User: The target is a GST N-terminal domain-containing protein from Roseovarius.

Target sequence: MILIGRYLSPFTRRVAVSLLRLDLPFERQALTAWADLEALRKLNPVGRVPALILDDGEMIFESGAILDEIDRMVGPERALLPADGPERRAALRVTSVALGIMDKAAAARYERVMRPENKIHTPWVEHNIGQARSGLQWLNTELATPPKSVSQAVISAVVAYDFIEFAMSDLVDLSQFPALRDLALRCRDLEAFRETRPEIDL

Starting nanobody, numbered sequentially along the chain: EVQLVESGGGLVQAGGSLRLFCAASGFDVDDFLMAWLRQAPGKRREWVALIFFDGSASYADSVKDRFTISRDNAKNTVSLQMNSLKPEDTAIYFCARWENFRFGLWGQGTQVTVSS

Computed backbone of the complex, before any changes:
């Protein structure tokens, strides 16, 4: 399998962490939506990453669709989300809040780094970061007693936290989220998280 | 008209080498993700080597360090150098161009047979 994207994107990183946790081999092509958009549009019509090329040459994108397929491929006993019931819905809520944090933080980051300085709309940056901060507060409460297993909810929450620490620590006071910090520190020495740090693609 | 034509297949002894060629017409090979795929008897078709727009390559684990994909933009060709061939490499080899979500333009294929 080939994972297309850079670990600077939390959406790419959550796929890479998940593949490594499942011991699924892959190679990586570090293309980006900004620097390589013309090339990426030849791969898929919206030019988005992460994308995964399967062994038969079929591509799946975005991170949610990719990980749904991967859970299906490995079966319910190995899957990173529960198969059904209230436990699945609880894991999906945590994962969805983490994805929302990633979305809003990425939007704020793109406004700050992709726009000419004189065209940056600061109220929009603050709006998006405010939503990310609310998500972090909810995750910090919800994961105060985290699951023992490093499954999709934990992966996505830690990846979201790490992205804020990496890219947005000037706008978000992470000392206010000690449960998430402790969870992220516990995961940091695991191979799946160590080998996918955003700094690898700087 | 847009087409791909493979050549260079044949019979080779195990441990031998073979070079496949793919001639493209109607488009430039450096504008697309290009690949070699293979289909062994009774098996699903699978990619073995890809070459991206920037010239970077990826290989299936089964052929890594034995196969090399390259392109010649002046001749508008994609080639596959196959070294240390094994009987398991016996397959029909296809050159293909990427077209949204999958390979969509294919050559007719060229047979490679590796005898023990």
């Amino acid at each position: 399998m080939i994972l297309i994207g850079r670990y600077l994107s939390p959406f790419t990183r959550r796929v890479a962490v998940s593949l490594l946790r499942l011991d699924l081999p892959f190679e990586r092509q570090a293309l980006t939506a900004w620097a390589d958009l013309e090339a990426l549009r030849k791969l898929n019509p919206v030019g988005r990453v992460p994308a995964l090329i399967l062994d038969d040459g079929e591509m799946i994108f975005e991170s949610g669709a990719i990980l749904d397929e991967i859970d299906r491929m490995v079966g319910p006993e190995r899957a990173l989300l529960p198969a059904d019931g209230p436990e699945r819905r609880a894991a999906l809520r945590v994962t969805s809040v983490a994805l929302g944090i990633m979305d809003k933080a990425a939007a704020a980051r793109y406004e700050r780094v992709m726009r000419p300085e004189n065209k940056i709309h600061t109220p929009w940056v603050e709006h998006n970061i405010g939503q990310a901060r609310s998500g972090l507060q909810w995750l910090n409460t919800e994961l105060a007693t985290p699951p023992k297993s490093v499954s999709q909810a934990v992966i996505s929450a830690v990846v979201a936290y790490d992205f804020i620490e990496f890219a947005m620590s000037d706008l978000v006071d992470l000392s206010q989220f000690p449960a998430l910090r402790d969870l992220a520190l516990r995961c940091r020495d695991l191979e799946a998280f160590r080998e996918t740090r955003p700094e690898i693609d700087l | 008209e847009v087409q791909l034509v493979e050549s260079g297949g044949g019979l080779v002894q195990a441990g031998g080498s073979l070079r496949l060629f793919c001639a493209a017409s109607g488009f430039d090979v450096d504008d697309f993700l290009m690949a070699w795929l293979r289909q062994a008897p009774g098996k699903r078709r699978e990619w073995v080597a890809l070459i991206f727009f920037d010239g970077s390559a990826s290989y299936a684990d089964s052929v890594k360090d034995r196969f090399t994909i390259s392109r010649d933009n002046a001749k508008n060709t994609v080639s596959l150098q196959m070294n240390s061939l094994k009987p398991e490499d016996t397959a029909i080899y296809f050159c293909a161009r990427w077209e949204n979500f999958r390979f969509g333009l294919w050559g007719q294929g060229t047979q490679v047979t590796v005898s023990s």

Expert: All structures and binding effects here are a model's predictions, presumably reasonable guesses but not measurements.

User: Does threonine in place of Phe52, with asparagine in place of Phe101, strengthen binding?

Expert: No, predicted binding gets far weaker, and no reliable pose emerges. In the starting binder, Phe52 in CDR2 rests on target Gln29, while Phe101 in CDR3 lies against target Asn44, Pro45 and Phe61. Small polar replacements probably cover these surfaces poorly, though either could be responsible.

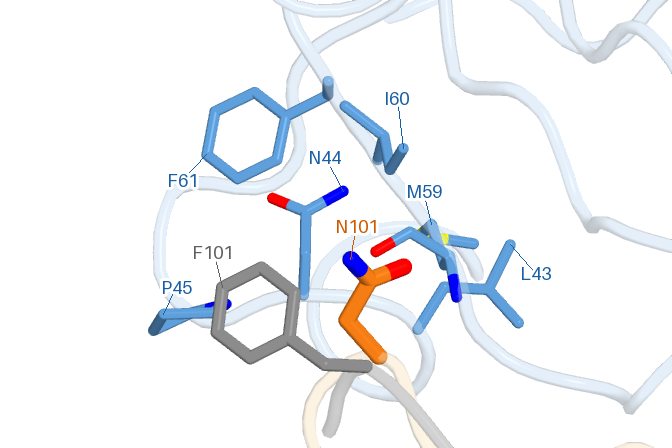
Asparagine in place of Phe101, overlaid on the earlier pose near target Asn44, Pro45 and Phe61, with the old side chain gray, the new orange and the target blue. The close-ups each come from a single predicted structure, whose polar contacts are dashed; a bond that most other predictions lack is treated as absent in the text.

User: Which direction does binding move with arginine in place of Leu33?

Expert: Sharply downward, by prediction. This CDR1 leucine touches target Leu43, and with arginine the complex becomes uncertain. A long, charged side chain likely suits that greasy spot badly.

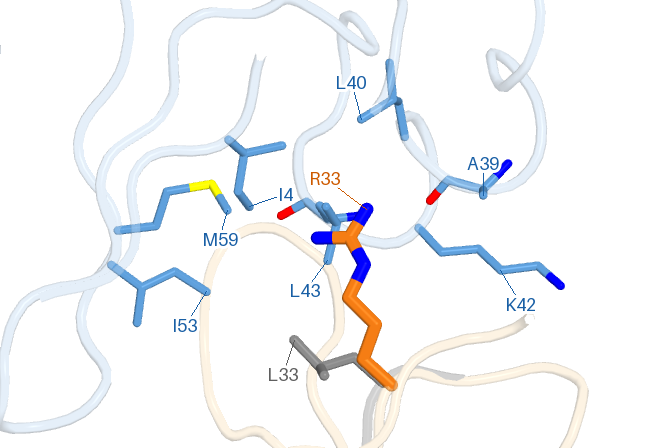
Arginine in place of Leu33, overlaid on the earlier pose near target Leu43.

User: Does glutamate in place of Asp31 impair binding?

Expert: No, predicted binding is left intact. Either CDR1 residue makes a backbone hydrogen bond to target Lys42, so the extra length seems to add nothing here. The starting design remains the current lead.

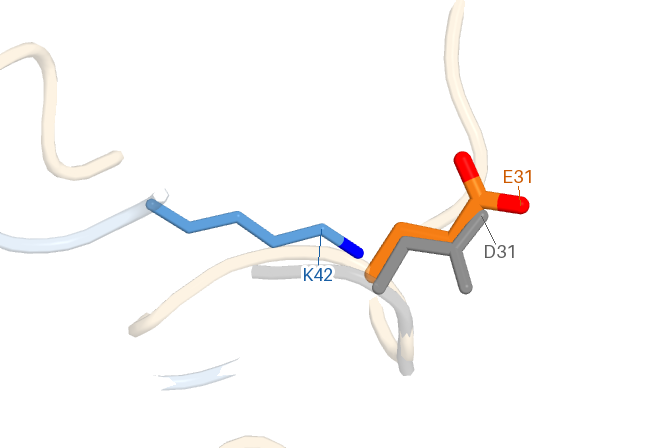
Glutamate in place of Asp31, beside target Lys42.

User: Does binding strengthen with threonine in place of Ser56, glycine in place of Trp98, alanine in place of Arg102 and tyrosine in place of Phe103?

Expert: No, it is predicted to weaken greatly, with no dependable pose. Binder Ser56 had hydrogen-bonded to target Gln29, while Phe103 and, faintly, Arg102 met target Gly57. Removing the binder's Trp98 ring, which covered target Leu43, Ile53 and Met59, is a plausible cause, but is not tested alone.

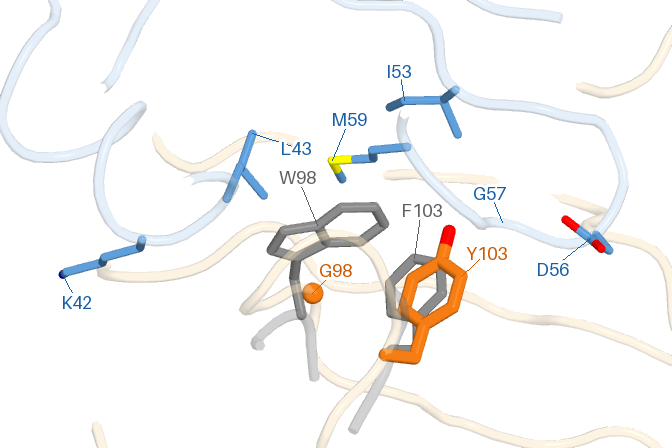
Glycine in place of Trp98 and tyrosine in place of Phe103, near target Leu43, Gly57 and Met59.

User: Which way does binding move with tryptophan in place of Ser58?

Expert: Downward in the model, and the pose is uncertain. This CDR2 serine touches target Ile2 and hydrogen-bonds to target Glu27 and Gln29. Tryptophan may be too bulky to preserve those bonds.

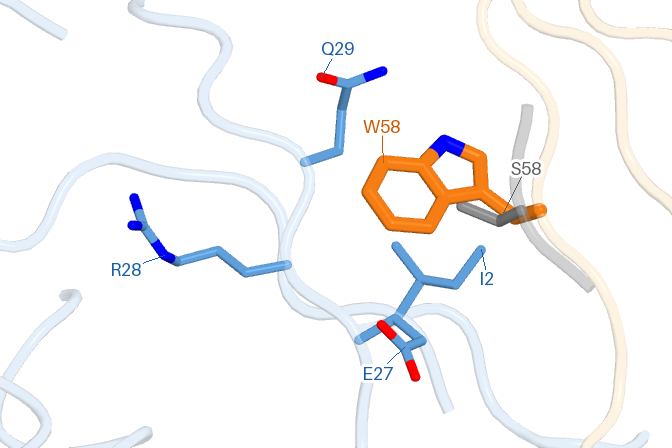
Tryptophan in place of Ser58, near target Ile2, Glu27 and Gln29.

User: Is binding impaired by phenylalanine in place of Leu33, serine in place of Phe52, phenylalanine in place of Tyr59 and glutamine in place of Phe103?

Expert: Yes, the predicted loss is severe, and the binder finds no convincing placement. Its Tyr59 only grazed target Glu27, but the other original residues sat against target Leu43, Gln29 and Gly57. Disturbed packing is a likely reason, with no single mutation identifiable as the cause.

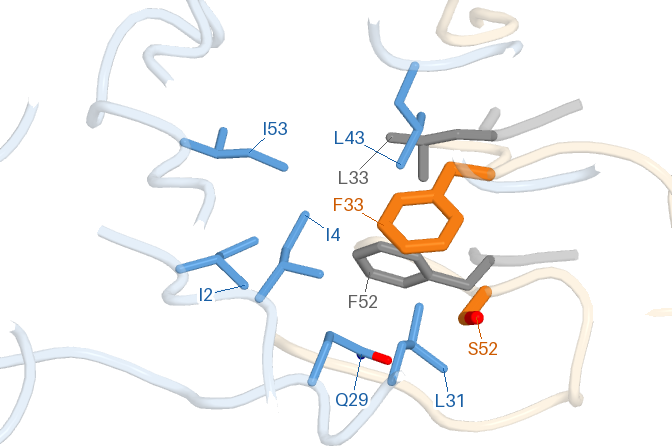
Phenylalanine in place of Leu33 and serine in place of Phe52, near target Leu43 and Gln29.

User: Does binding strengthen with glutamate in place of Asp31, leucine in place of Ala57, phenylalanine in place of Trp98 and leucine in place of Phe101?

Expert: Yes, predicted binding strengthens, and this variant becomes the current lead. Binder Glu31 now forms a salt bridge with target Lys42, and binder Leu57 gains a backbone hydrogen bond to target Gln29.

Binder Phe98 keeps target Leu43 and Met59 covered, though it gives up tryptophan's hydrogen bond and its contact with Ile53. Binder Leu101 retains the backbone bonds to target Leu43 and Met59 and adds packing on Met59. Glutamate alone changed little earlier, so the gain presumably needs at least one of the other mutations.

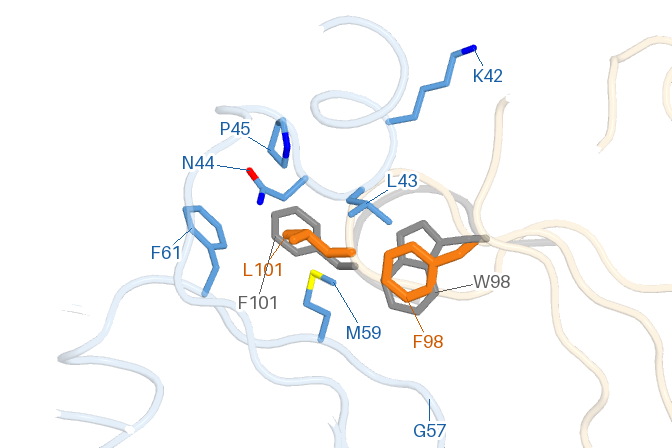
Leucine in place of Phe101 and phenylalanine in place of Trp98, near target Leu43, Met59 and Phe61.

User: Where does binding go with lysine in place of Phe52, alanine in place of Phe53, tryptophan in place of Asp54 and glycine in place of Tyr59?

Expert: Far downward, the model predicts, without a trustworthy pose. In the current lead, Phe52 nestles among target Ile4, Gln29, Leu31 and Ile53, and Phe53 covers target Ala39, Leu40 and Leu43. Binder Asp54 and Tyr59 are peripheral, so losing the phenylalanines from this largely nonpolar surface probably matters more.

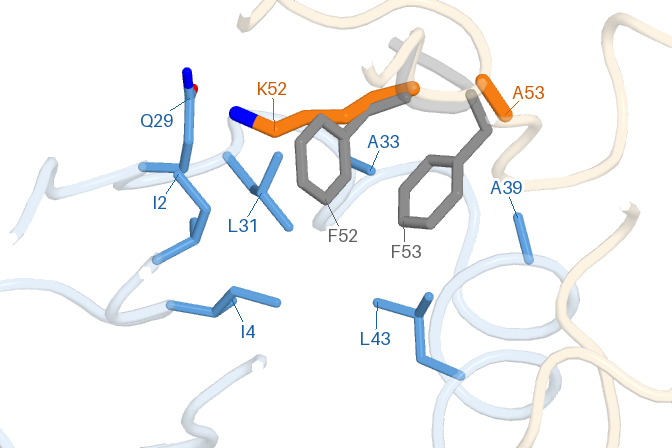
Lysine in place of Phe52 and alanine in place of Phe53, overlaid on the earlier pose near target Ile4, Leu31 and Ala39.

User: Does alanine in place of Phe52, with isoleucine in place of Leu101, impair binding?

Expert: Yes, predicted binding is badly impaired. Binder Ala52 merely brushes target Gln29, abandoning Ile4, Leu31 and Ile53. Binder Ile101 keeps its backbone bonds but loses target Pro45. The change at 52 looks more damaging, although the two are not separated.

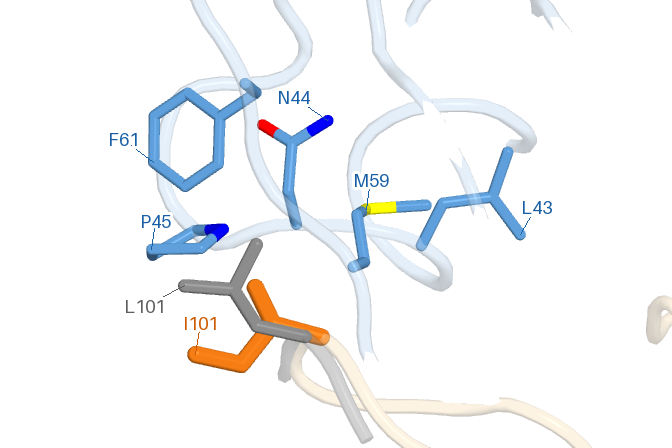
Isoleucine in place of Leu101, near target Asn44, Pro45 and Phe61.

User: Is binding stronger with leucine in place of Phe52, asparagine in place of Asp54, phenylalanine in place of Ser58 and leucine in place of Phe103?

Expert: No, it is predicted to be weaker. Binder Leu52 reaches only target Gln29, and Asn54 stays marginal. Binder Phe58 spreads over target Ile2, Glu27, Arg28 and Gln29, but cannot make serine's hydrogen bonds. Binder Leu103 adds a backbone bond to target Gly57, apparently too little to compensate.

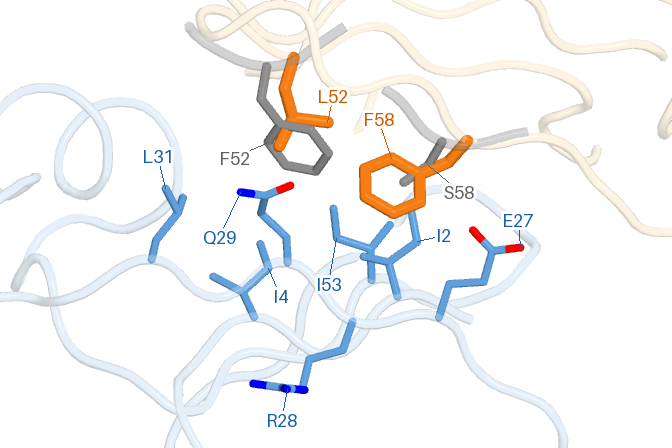
Phenylalanine in place of Ser58 and leucine in place of Phe52, near target Ile2, Glu27 and Gln29.

User: Which direction does binding take with glycine in place of Asp54 and serine in place of Tyr59?

Expert: Nowhere; the prediction stays flat and the current lead stands. Binder Asp54 only skimmed target Leu31 and Thr32, and glycine makes no lasting contact. Serine, like tyrosine, just grazes target Glu27. Neither position appears to contribute much here.

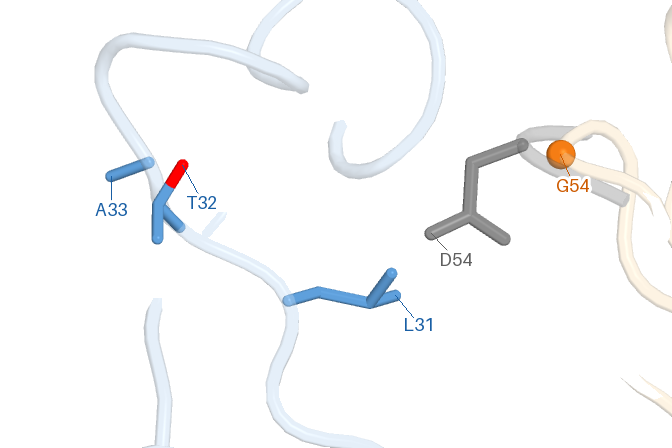
Glycine in place of Asp54, near target Leu31 and Thr32.

User: Does tyrosine in place of Leu101 impair binding?

Expert: No, computed binding is about the same, so leucine stays. Tyrosine keeps the backbone bonds to target Leu43 and Met59 and lies against Pro45 and Phe61, though it no longer packs against Asn44 or Met59. This site seems to accept a ring too.

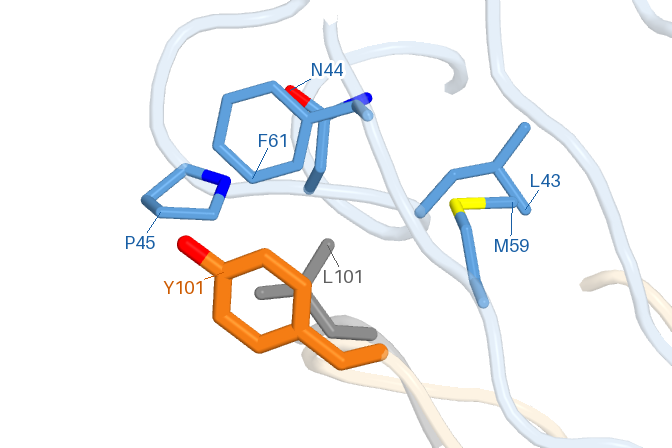
Tyrosine in place of Leu101, near target Pro45 and Phe61.

User: Does binding strengthen with glutamine in place of Glu31, glutamate in place of Leu33, tyrosine in place of Phe52 and aspartate in place of Ser56?

Expert: No, predicted binding falls steeply, leaving no credible pose. Glutamine cannot form the salt bridge to target Lys42, glutamate brings charge toward target Leu43, and tyrosine adds a hydroxyl near target Ile4 and Leu31. Any of these could hurt, while binder Ser56 had made only slight contact.

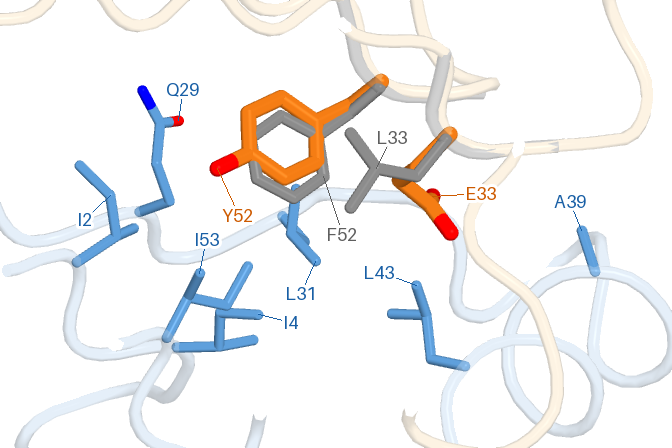
Tyrosine in place of Phe52 and glutamate in place of Leu33, overlaid on the earlier pose near target Ile4, Leu31 and Leu43.

User: Which way does binding move with proline in place of Phe52?

Expert: Strongly downward in the prediction, with the pose unresolved. This mutation alone removes the ring from target Ile4, Gln29, Leu31 and Ile53, which supports its importance, though proline may also distort CDR2.

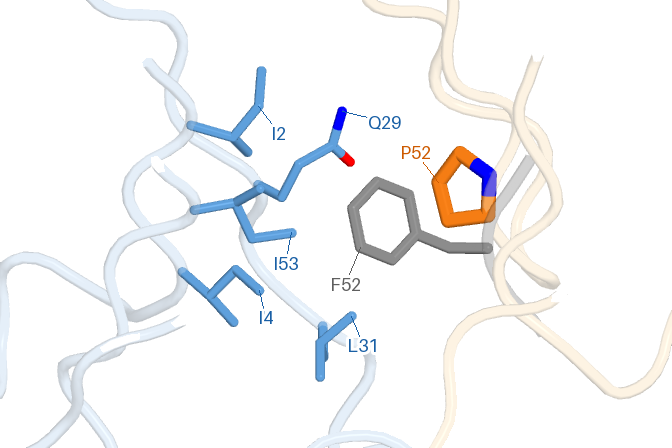
Proline in place of Phe52, near target Ile4, Gln29, Leu31 and Ile53.

User: Does tryptophan in place of Phe32, with phenylalanine in place of Leu101, impair binding?

Expert: No, it improves predicted binding, and both mutations enter the current lead. Binder Trp32 leans on target Lys42 as phenylalanine did. The restored Phe101 keeps the backbone bonds and meets target Asn44, Pro45 and Phe61. Larger side chains may cover more surface, but the contacts do not clearly explain the gain.

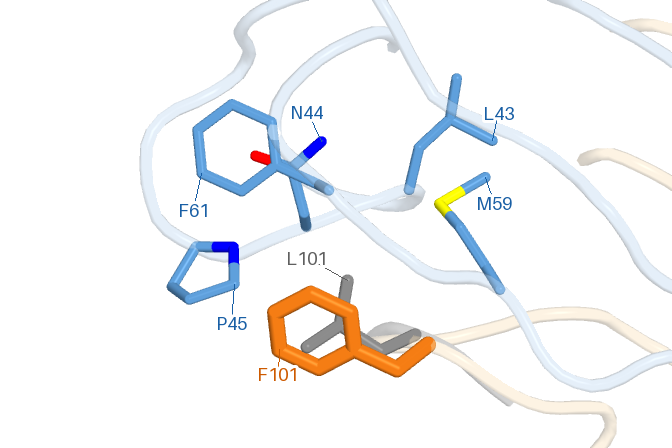
Phenylalanine in place of Leu101, near target Asn44, Pro45 and Phe61.

User: Does aspartate in place of Ser58 strengthen binding?

Expert: No, modelled binding gets weaker. Aspartate preserves the contact with target Ile2 and the hydrogen bond to Gln29, but puts a negative charge beside target Glu27. Repulsion is the likely cost.

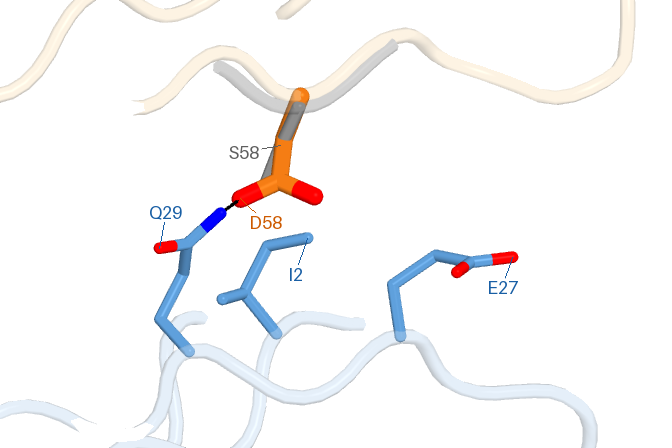
Aspartate in place of Ser58, near target Ile2, Glu27 and Gln29.

User: Where does binding go with valine in place of both Phe52 and Tyr59?

Expert: Downward, according to the model. Binder Val52 keeps target Gln29 but falls short of Ile4 and Leu31. Binder Val59 still only grazes target Glu27, and serine was tolerated there, so the missing ring at 52 is the likelier cause.

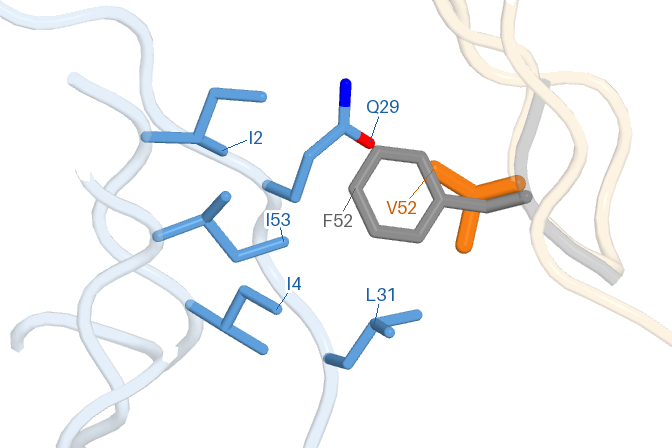
Valine in place of Phe52, near target Ile4, Gln29 and Leu31.

User: Does histidine in place of Ser58 impair binding?

Expert: No, predicted binding improves, making this variant the current lead. In the previous lead, serine touched target Ile2 and hydrogen-bonded to Gln29. Histidine does the same, also lies against Gln29, and hydrogen-bonds to target Glu27. Binder Asp54 and Ser56 gain bonds to target Gln29 as well, while binder Leu57 loses its own. A compact polar ring seems to offer both packing and hydrogen bonding, without tryptophan's bulk or aspartate's charge.

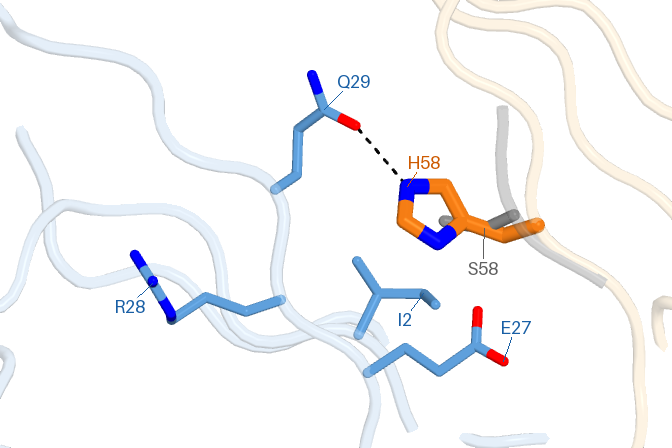
Histidine in place of Ser58, near target Ile2, Glu27 and Gln29.

User: Which design is best overall, and what does this target want from a binder?

Expert: The best carries Glu31, Trp32, Leu57, His58 and Phe98. It is predicted to bind far better than the start, with a confidently modelled interface.

Final sequence: EVQLVESGGGLVQAGGSLRLFCAASGFDVDEWLMAWLRQAPGKRREWVALIFFDGSLHYADSVKDRFTISRDNAKNTVSLQMNSLKPEDTAIYFCARFENFRFGLWGQGTQVTVSS

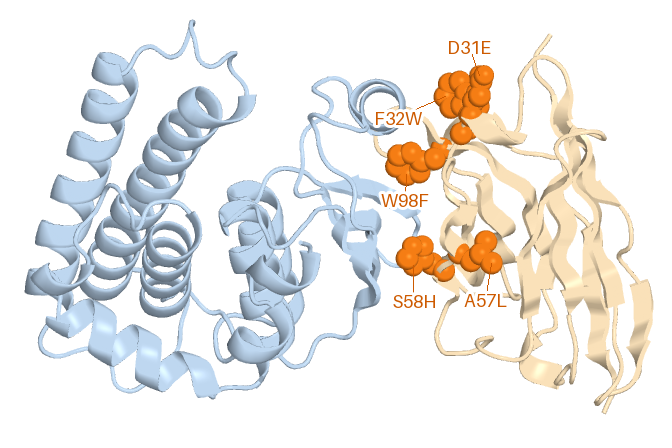
The final complex, with the target pale blue, the binder pale orange and side chains that differ from the start as orange spheres.

The predictions favor a nonpolar core with polar partners beside it. The binder's Phe52 covers target Ile2, Ile4, Gln29 and Leu31, and every variant replacing it fares worse, though most carry other mutations. Binder Leu33 and Phe98 cover target Leu43, while Phe53 reaches target Leu31 and Ala39. Binder position 101 pairs its backbone with target Leu43 and Met59 and accepts phenylalanine, leucine or tyrosine. Framework Trp47, never varied, holds target Ile2 and Asp55.

Around that core, the predictions favor histidine at binder position 58, facing target Glu27 and Gln29, and the best design sets Glu31 and Trp32 against target Lys42. Binder positions 54 and 59 appear more forgiving. The changes to avoid are charge at binder position 33, an acid or a very bulky ring at 58, and loss of the phenylalanine at 52.